A binder at this site had to grip a largely helical surface where small alanine, glycine and serine residues lay among greasy side chains, while also accommodating the polar groups around them. The target was an anti-sigma factor antagonist from Bacteroidota, possibly a single domain of the full protein, and the binder was a nanobody.

Target sequence: MQIEQLPNGEKEHLRLSLRGELDALTAPKLYEEISRLVQERPGLQKITLHCRDLVYLSSAGAGILLMCMDNFAPKGITLELAEVQPEVYNILDLLGLTKLMSVSHA

Starting nanobody: QVQLVESGGGLVQSGDSLRLSCTASGRAVSDLFLGWYRQAPGKRRELVADIITDDKAKYADSVKGRFTISRDNTKDTVYLQMNSLKPEDTAVYYCNAFSYAEQTFYWGKGTQVTVSS

Backbone model:
């Protein structure tokens, strides 16, 4: 899985592009990278994960996203998923994450 | 703390079936995010099968239609039924669990599956 920070001019909004698969092999690195970026950006208010090229999501991957949401909410940071492919959206929906965070379709 | 123990691996011929088991201790499997992974010699570990719900699973394309993941919550065990085995399925198979409550991943030590042509 590849994680790429997308350039923008907003200090309060972090945009990351996710490419490939989010599962137990890749989820620890995603959490580590997001956590590092959160620590580097006092005043961060929103993280958008752009999932256009995210083609697989395992249950453990969904679990890491839920953990991110719960760990960042006390810091005033909202997590959202954008451009989510239909198969990944269905997994998020079956696991209840579409009711807990903003998830938009590709 | 969760511990995972895989079993059921072995040496088989192409076309054979095997069933792998992964027994969890320390936490009920109904409370875990569970999947099977594999690693062939000299290759990266890869996802094989993942339980979404009791009625829904996801599979790697290379095993779809041949492998079935399931779990028995009364035995705290997750299974991988492997049918129509091919030499390409030769690998160490690992059980994985993510515990949201502990915010931690757990891996078993693996079980070897060898498929001869």
């Amino acid at each position: 899985m590849q994680i790429e920070q997308l350039p923008n001019g907003e200090k309060e909004h972090l945009r990351l592009s996710l490419r490939g698969e989010l599962d137990a092999l890749t989820a620890p690195k995603l959490y580590e990278e997001i956590s590092r970026l959160v620590q580097e950006r006092p005043g961060l208010q929103k993280i958008t994960l752009h999932c256009r090229d995210l083609v697989y999501l395992s249950s453990a991957g969904a679990g890491i996203l839920l953990m991110c949401m719960d760990n960042f909410a006390p810091k005033g940071i909202t997590l959202e998923l954008a451009e989510v492919q239909p198969e990944v959206y269905n997994i998020l929906d079956l696991l209840g994450l579409t009711k807990l965070m903003s998830v938009s379709h590709a | 703390q969760v511990q995972l123990v895989e079993s059921g691996g072995g040496l088989v011929q192409s076309g054979d079936s095997l069933r792998l088991s992964c027994t969890a201790s320390g936490r009920a499997v109904s409370d875990l995010f569970l999947g099977w992974y594999r690693q062939a010699p000299g290759k990266r570990r890869e996802l094989v099968a993942d339980i979404i719900t009791d009625d829904k699973a996801k599979y790697a394309d290379s095993v779809k239609g041949r492998f079935t993941i399931s779990r028995d919550n009364t035995k705290d065990t997750v299974y991988l039924q492997m049918n129509s085995l091919k030499p390409e399925d030769t690998a160490v198979y690992y059980c994985n669990a993510f515990s949201y409550a502990e915010q931690t991943f757990y891996w078993g030590k693996g079980t070897q599956v060898t498929v001869s042509s």

All structures and binding effects described here were computed, and none was measured. Residues are numbered sequentially along each chain, without an antibody numbering scheme. Every swap was made in the nanobody, and each mutant was built from and compared with the incumbent, the best design up to that point.

## Mutant 1: F33I

Swapping CDR1 residue F33 for isoleucine increased predicted affinity. The phenylalanine had rested on target S59 and G63, whereas isoleucine contacted S59 and A60. In CDR3, binder Y100 gained a hydrogen bond to the backbone of target L66, and binder F98 lost contact with A60. A compact, branched side chain may have suited these small helix residues, although the benefit could also have come from the CDR3 adjustment. This mutant became the incumbent.

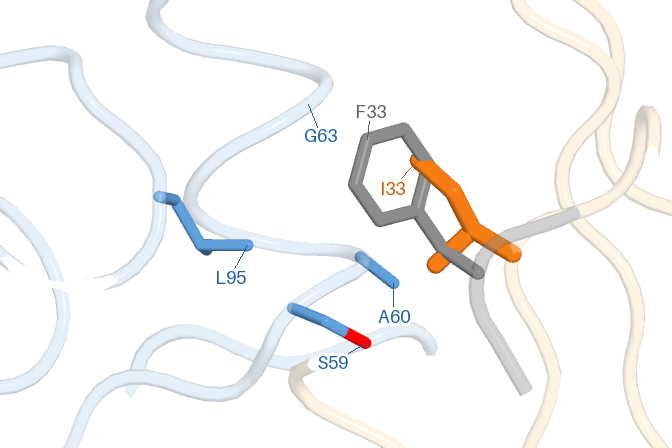
The F33I swap near target S59, A60, G63 and L95, with the old side chain in gray, the new one in orange and target residues in blue. Only one of the repeated predictions is pictured each time, with dashes for its possible hydrogen bonds; the text follows the consensus of the predictions, so the two can differ.

## Mutant 2: I33F, K58Q and E102D

Together, I33F in CDR1, K58Q in CDR2 and E102D in CDR3 were predicted to stabilize the complex. The restored F33 covered target S59, A60 and G63. Binder K58 had touched target Y56 and formed a salt bridge with E87. Glutamine gave up that bridge but hydrogen-bonded to Y56 and the L57 backbone, and lay against Y56 and I91. Position 102 made no persistent contact with either side chain.

Elsewhere, binder I52, F98 and Y100 picked up contacts with target S59, A60 and D70, respectively, while Y100 lost its bond to the L66 backbone. An amide can both donate and accept hydrogen bonds, which plausibly suited the target loop, but no swap could be credited individually. All three were carried forward.

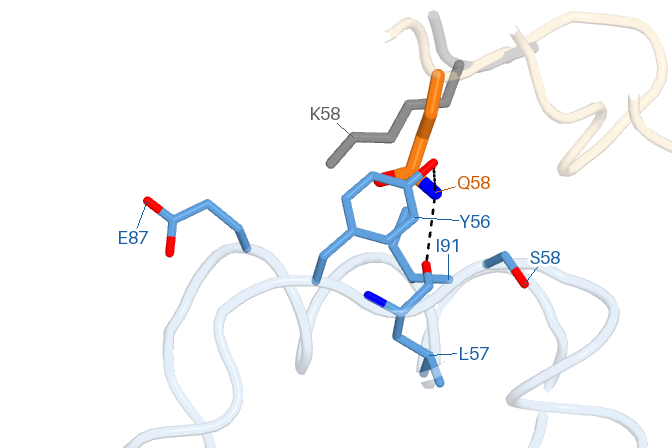
The K58Q swap beside target Y56, L57, S58, E87 and I91.

## Mutant 3: Y100L

The predicted effect of Y100L in CDR3 was positive. Tyrosine had contacted target L66, M67 and D70 and hydrogen-bonded to D70. Leucine kept only the hydrophobic partners, L66 and M67, and binder F33 lost its contact with A60. The bond to D70 was evidently dispensable, perhaps because water competes well for an exposed carboxylate and leucine fitted the greasy patch more comfortably. L100 joined the incumbent.

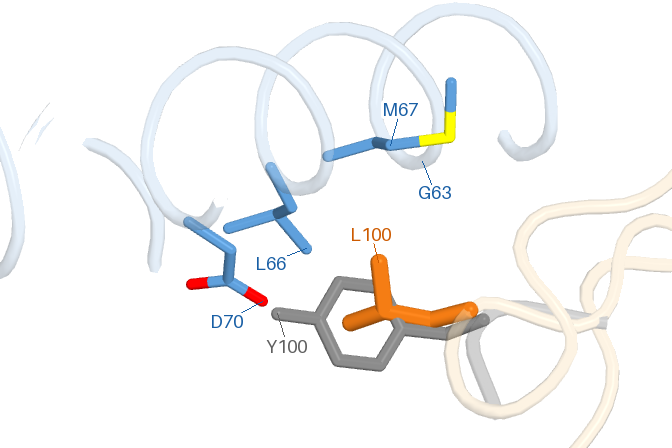
The Y100L swap near target G63, L66, M67 and D70.

## Mutant 4: F105L

F105L, in CDR3, was predicted to be neutral. The ring had spanned target A24, A27, P28, A60 and I64, while leucine reached just A24 and P28. Coverage of that nonpolar pair may have been sufficient, though the contacts did not show why the smaller footprint cost nothing. The incumbent kept F105.

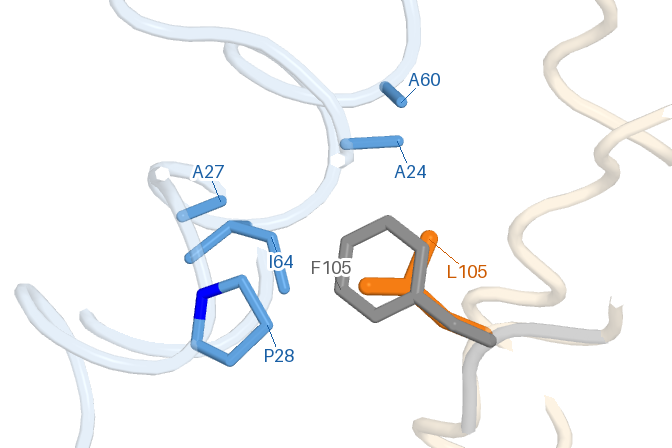
The F105L swap among target A24, A27, P28, A60 and I64.

## Mutant 5: D50Q

With D50Q in CDR2, predicted affinity decreased sharply. Aspartate had sat against target S58 and S59, hydrogen-bonding to both the side chain and the backbone of S59. Glutamine retained the packing and the side-chain bond but lost the backbone bond, and binder K56 came away from target L94.

Backbone NH groups at the start of a helix lack partners within that helix, and a short, negatively charged side chain is well suited to capping them. The longer, neutral glutamine probably could not reproduce this arrangement. D50 stayed.

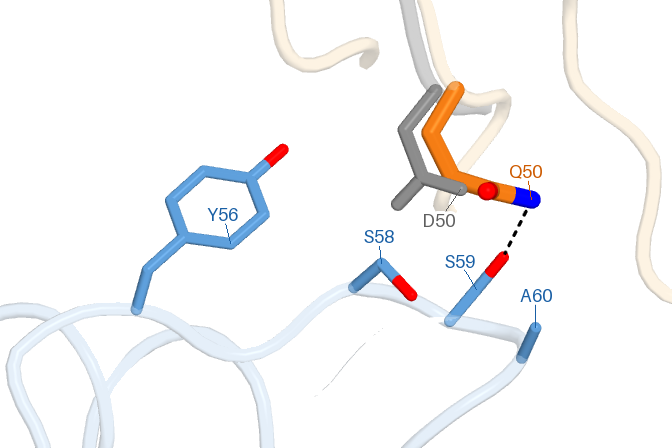
The D50Q swap next to target Y56, S58, S59 and A60.

## Mutant 6: F33Q, I52L and Q103I

The combination of F33Q, I52L and Q103I, one swap in each CDR, scored far below the incumbent. Position 33 kept target S59 but lost G63. Binder I52 had contacted target S59, I91, L94 and L95, of which leucine held only I91 and L94. Position 103 still touched target M67, but isoleucine could not form glutamine's hydrogen bond to N71. Binder T53 gained a contact with L94, and Q58 lost I91.

Thinner nonpolar packing and the missing hydrogen bond were both plausible causes, and their shares could not be separated. None of the swaps was kept.

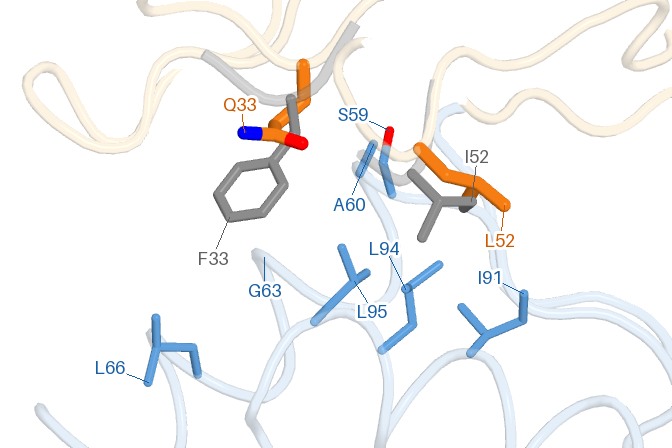
The I52L and F33Q swaps with target S59, A60, G63, L66, I91, L94 and L95.

## Mutant 7: F98N

F98N in CDR3 was predicted to be deleterious. Phenylalanine had lain along the target helix over A60, G63, I64 and M67, but asparagine touched only A60. Glycine leaves an open spot on a helix where a flat ring can approach closely, and a small polar amide probably left that surface poorly covered. A new contact between binder F33 and target L66 did not compensate, and F98 was retained.

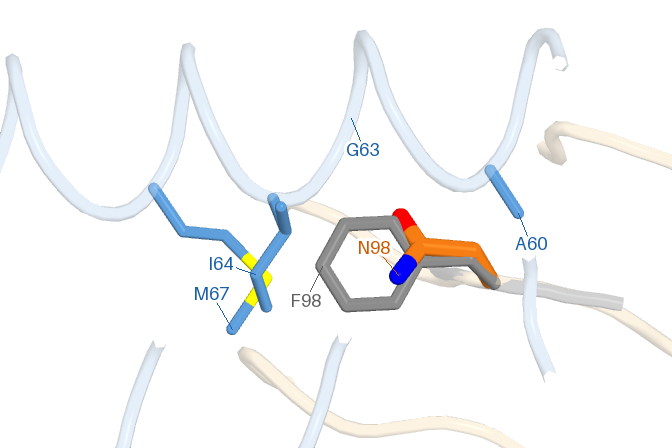
The F98N swap facing target A60, G63, I64 and M67.

## Mutant 8: F98H

Histidine at the same position, F98H, was predicted to destabilize the complex. It preserved the contacts with target A60, G63 and I64 and added a hydrogen bond to the A60 backbone. However, it lost M67, and binder F105 lost A60. The new bond apparently did not repay the shorter reach and the cost of burying a more polar ring. The incumbent was unchanged.

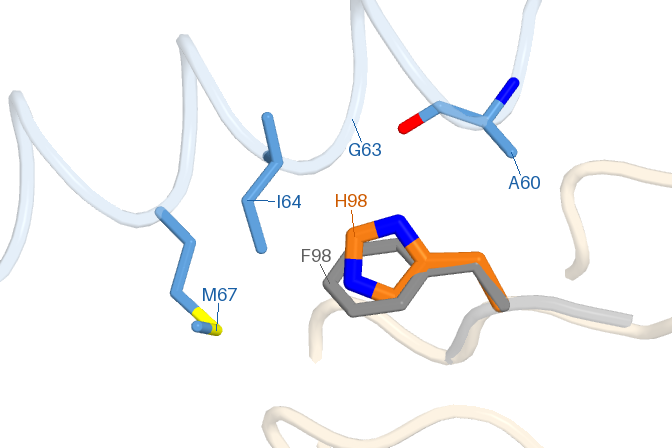
The F98H swap against target A60, G63, I64 and M67.

## Mutant 9: A28S

The CDR1 swap A28S left predicted affinity about the same. Neither alanine nor serine made a lasting contact with the target, so the added hydroxyl presumably just met solvent. The swap was not adopted.

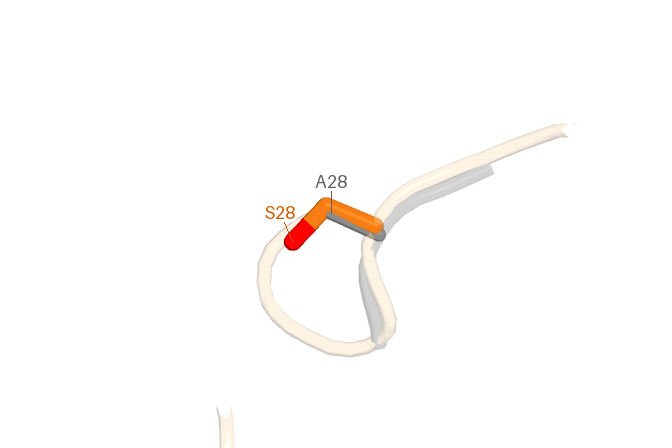
The A28S swap, with no target residue close enough to be drawn.

## Mutant 10: F105I

F105I scored about level with the incumbent. Like leucine, isoleucine kept target A24 and P28 and gave up the ring's contacts with A27, A60 and I64. The agreement between the two aliphatic residues suggested that this CDR3 position needed neither aromaticity nor a particular branching pattern. F105 remained.

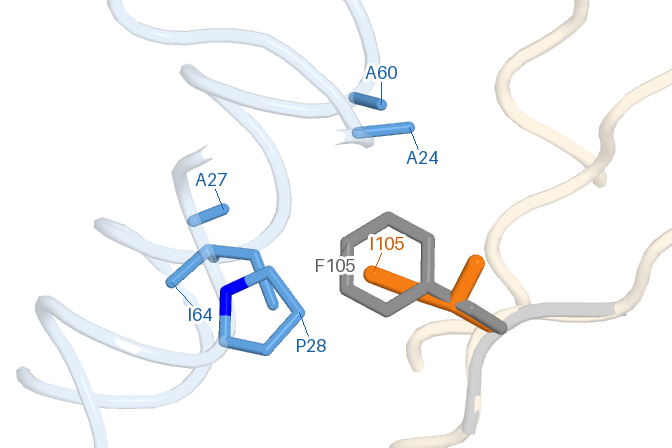
The F105I swap near target A24, A27, P28, A60 and I64.

## Mutant 11: F98I

For F98I, the predicted effect was negative. Isoleucine touched target A60 and G63 but fell short of I64 and M67. Nearby, binder F105 lost A24 and A60, and binder N96 gained A24. In CDR2, K56 lost target L94. Hydrophobicity alone therefore seemed insufficient at position 98, where the length and flatness of the ring probably mattered too. The swap was dropped.

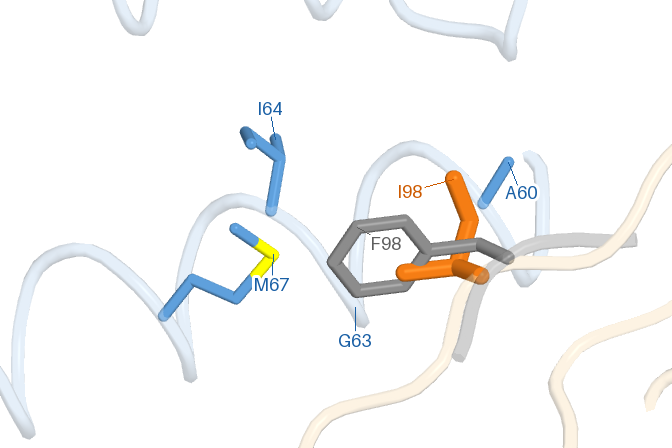
The F98I swap beside target A60, G63, I64 and M67.

## Mutant 12: F98Y

Predicted affinity decreased with F98Y. Tyrosine kept target A60, G63 and I64 but lost M67, and its hydroxyl made no hydrogen bond to the target. The extra polar group may have displaced the ring or been costly to bury. Asparagine, histidine, isoleucine and tyrosine had all lost M67, consistent with a need for a nonpolar ring that could lie along the whole patch. The incumbent retained phenylalanine.

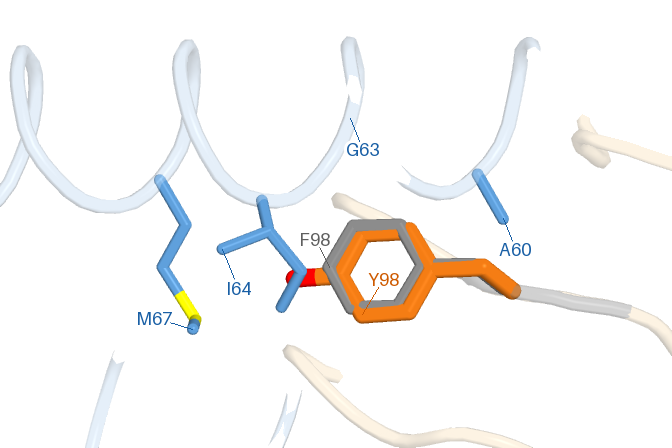
The F98Y swap alongside target A60, G63, I64 and M67.

## Mutant 13: N96M

N96M, at the base of CDR3, was predicted to have no appreciable effect. Asparagine had only grazed target A24 and A60. Methionine made firmer contact with both, but binder F98 lost A60. The longer nonpolar side chain may simply have taken over surface from its neighbor, for no net gain. N96 was kept.

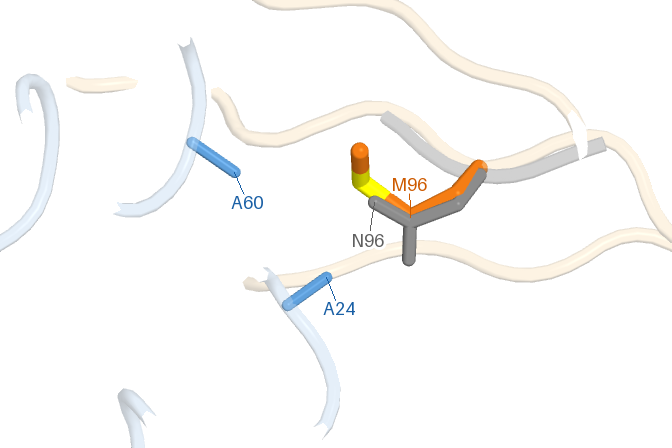
The N96M swap near target A24 and A60.

## Mutant 14: Q58I

The predicted effect of Q58I in CDR2 was neutral. Isoleucine lost glutamine's hydrogen bonds to target Y56 and the L57 backbone, as well as the packing on Y56. It kept target I91 and gained S58. Nonpolar contact could apparently substitute for the polar network, so those hydrogen bonds did not appear essential. Q58 stayed in the incumbent.

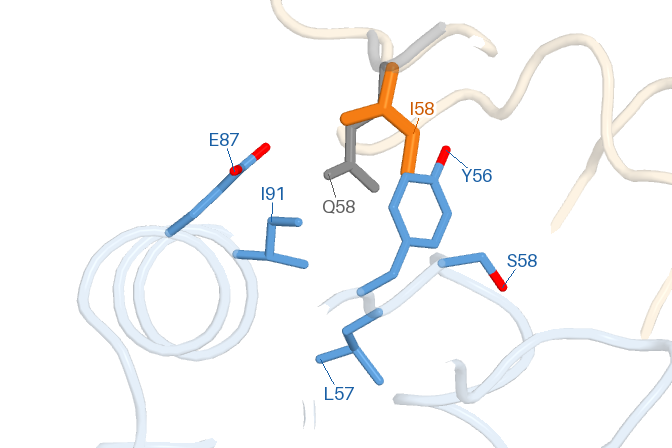
The Q58I swap beside target Y56, L57, S58, E87 and I91.

## Mutant 15: Q58N, L100I and Q103K

Combining Q58N in CDR2 with L100I and Q103K in CDR3 was predicted to destabilize the complex strongly. The shorter asparagine still touched target Y56 but lost I91 and glutamine's hydrogen bonds. Position 100 shifted from target L66 and M67 to G63 and L66. Lysine preserved the contact with M67 and the hydrogen bond to N71, while adding a positive charge.

Unlike isoleucine at position 58, asparagine offered no new packing in exchange for the lost bonds. That could have contributed, as could the retreat of position 100 from M67, but neither was tested alone. All three swaps were discarded.

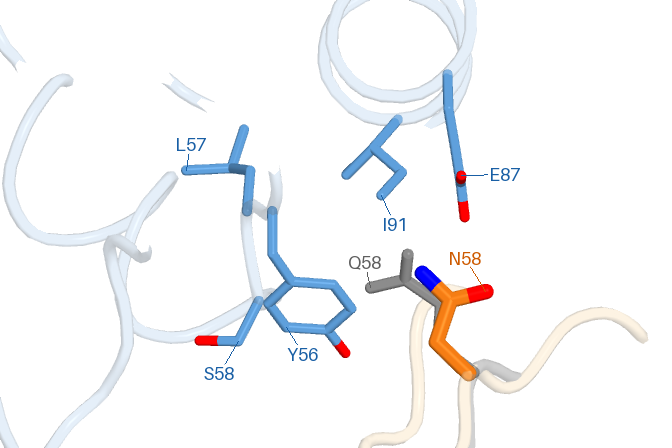
The Q58N swap near target Y56, L57, S58, E87 and I91.

## Mutant 16: F33W

F33W in CDR1 scored below the incumbent. Tryptophan kept phenylalanine's contacts with target S59 and G63 and extended to L66, so lost contacts did not explain the result. Given the earlier predicted benefit of the smaller isoleucine, the indole may have been too bulky to sit comfortably against the helix. F33 was retained.

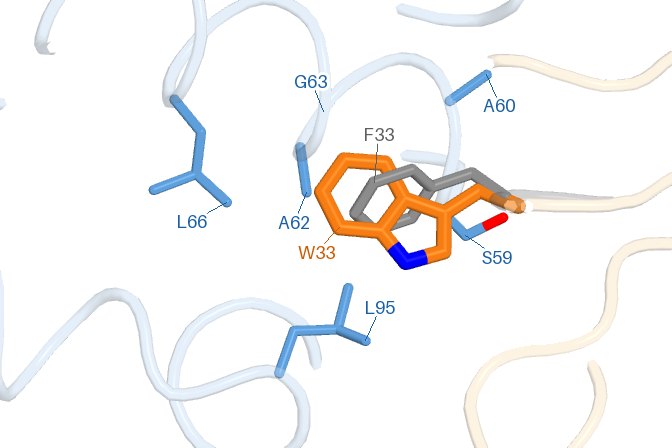
The F33W swap among target S59, A60, A62, G63, L66 and L95.

## The resulting design

Mutant 3 was the best design overall. It carried K58Q, Y100L and E102D, scored far above the starting nanobody in predicted binding, and had a confidently modelled interface.

Final nanobody: QVQLVESGGGLVQSGDSLRLSCTASGRAVSDLFLGWYRQAPGKRRELVADIITDDKAQYADSVKGRFTISRDNTKDTVYLQMNSLKPEDTAVYYCNAFSLADQTFYWGKGTQVTVSS

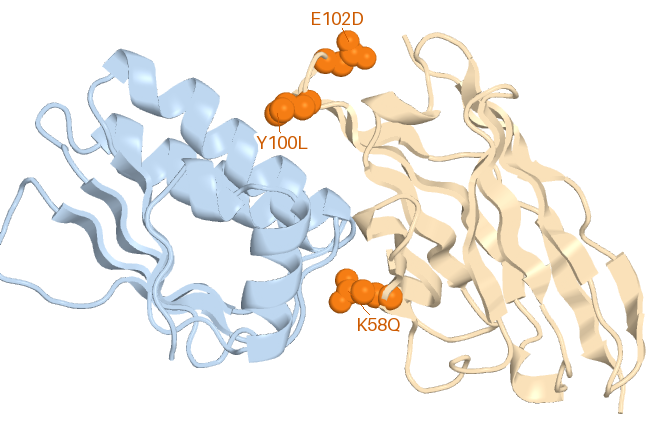
The whole final complex, with the target in pale blue, the binder in pale orange and the side chains that differ from the start as orange spheres.

## What the target wanted

The predictions favored a precise polar anchor beside close nonpolar packing. The anchor was binder D50, bonded to the side chain and backbone of target S59 and supported by a backbone hydrogen bond from binder I51. Along the same target helix, they favored phenylalanine at binder position 98 over A60, G63, I64 and M67, and leucine over tyrosine at 100 against L66 and M67. Position 33 suited a moderately sized hydrophobe, either phenylalanine or isoleucine.

Position 58 accepted glutamine or isoleucine, both reaching target I91, and position 105 accepted phenylalanine, leucine or isoleucine over A24 and P28. Binder I52, against target I91, L94 and L95, and Q103, bonded to N71, were changed only in combinations, so their individual importance remained uncertain. Framework residues Y37, R45 and W107 covered the target's A24–L25 loop and were never varied.

The predictions argued against a longer, neutral residue at 50, tryptophan at 33, and smaller or more polar residues at 98. They also cautioned against judging a swap by its added contacts, since neither the extra hydrogen bond of H98 nor the wider reach of W33 brought a predicted benefit.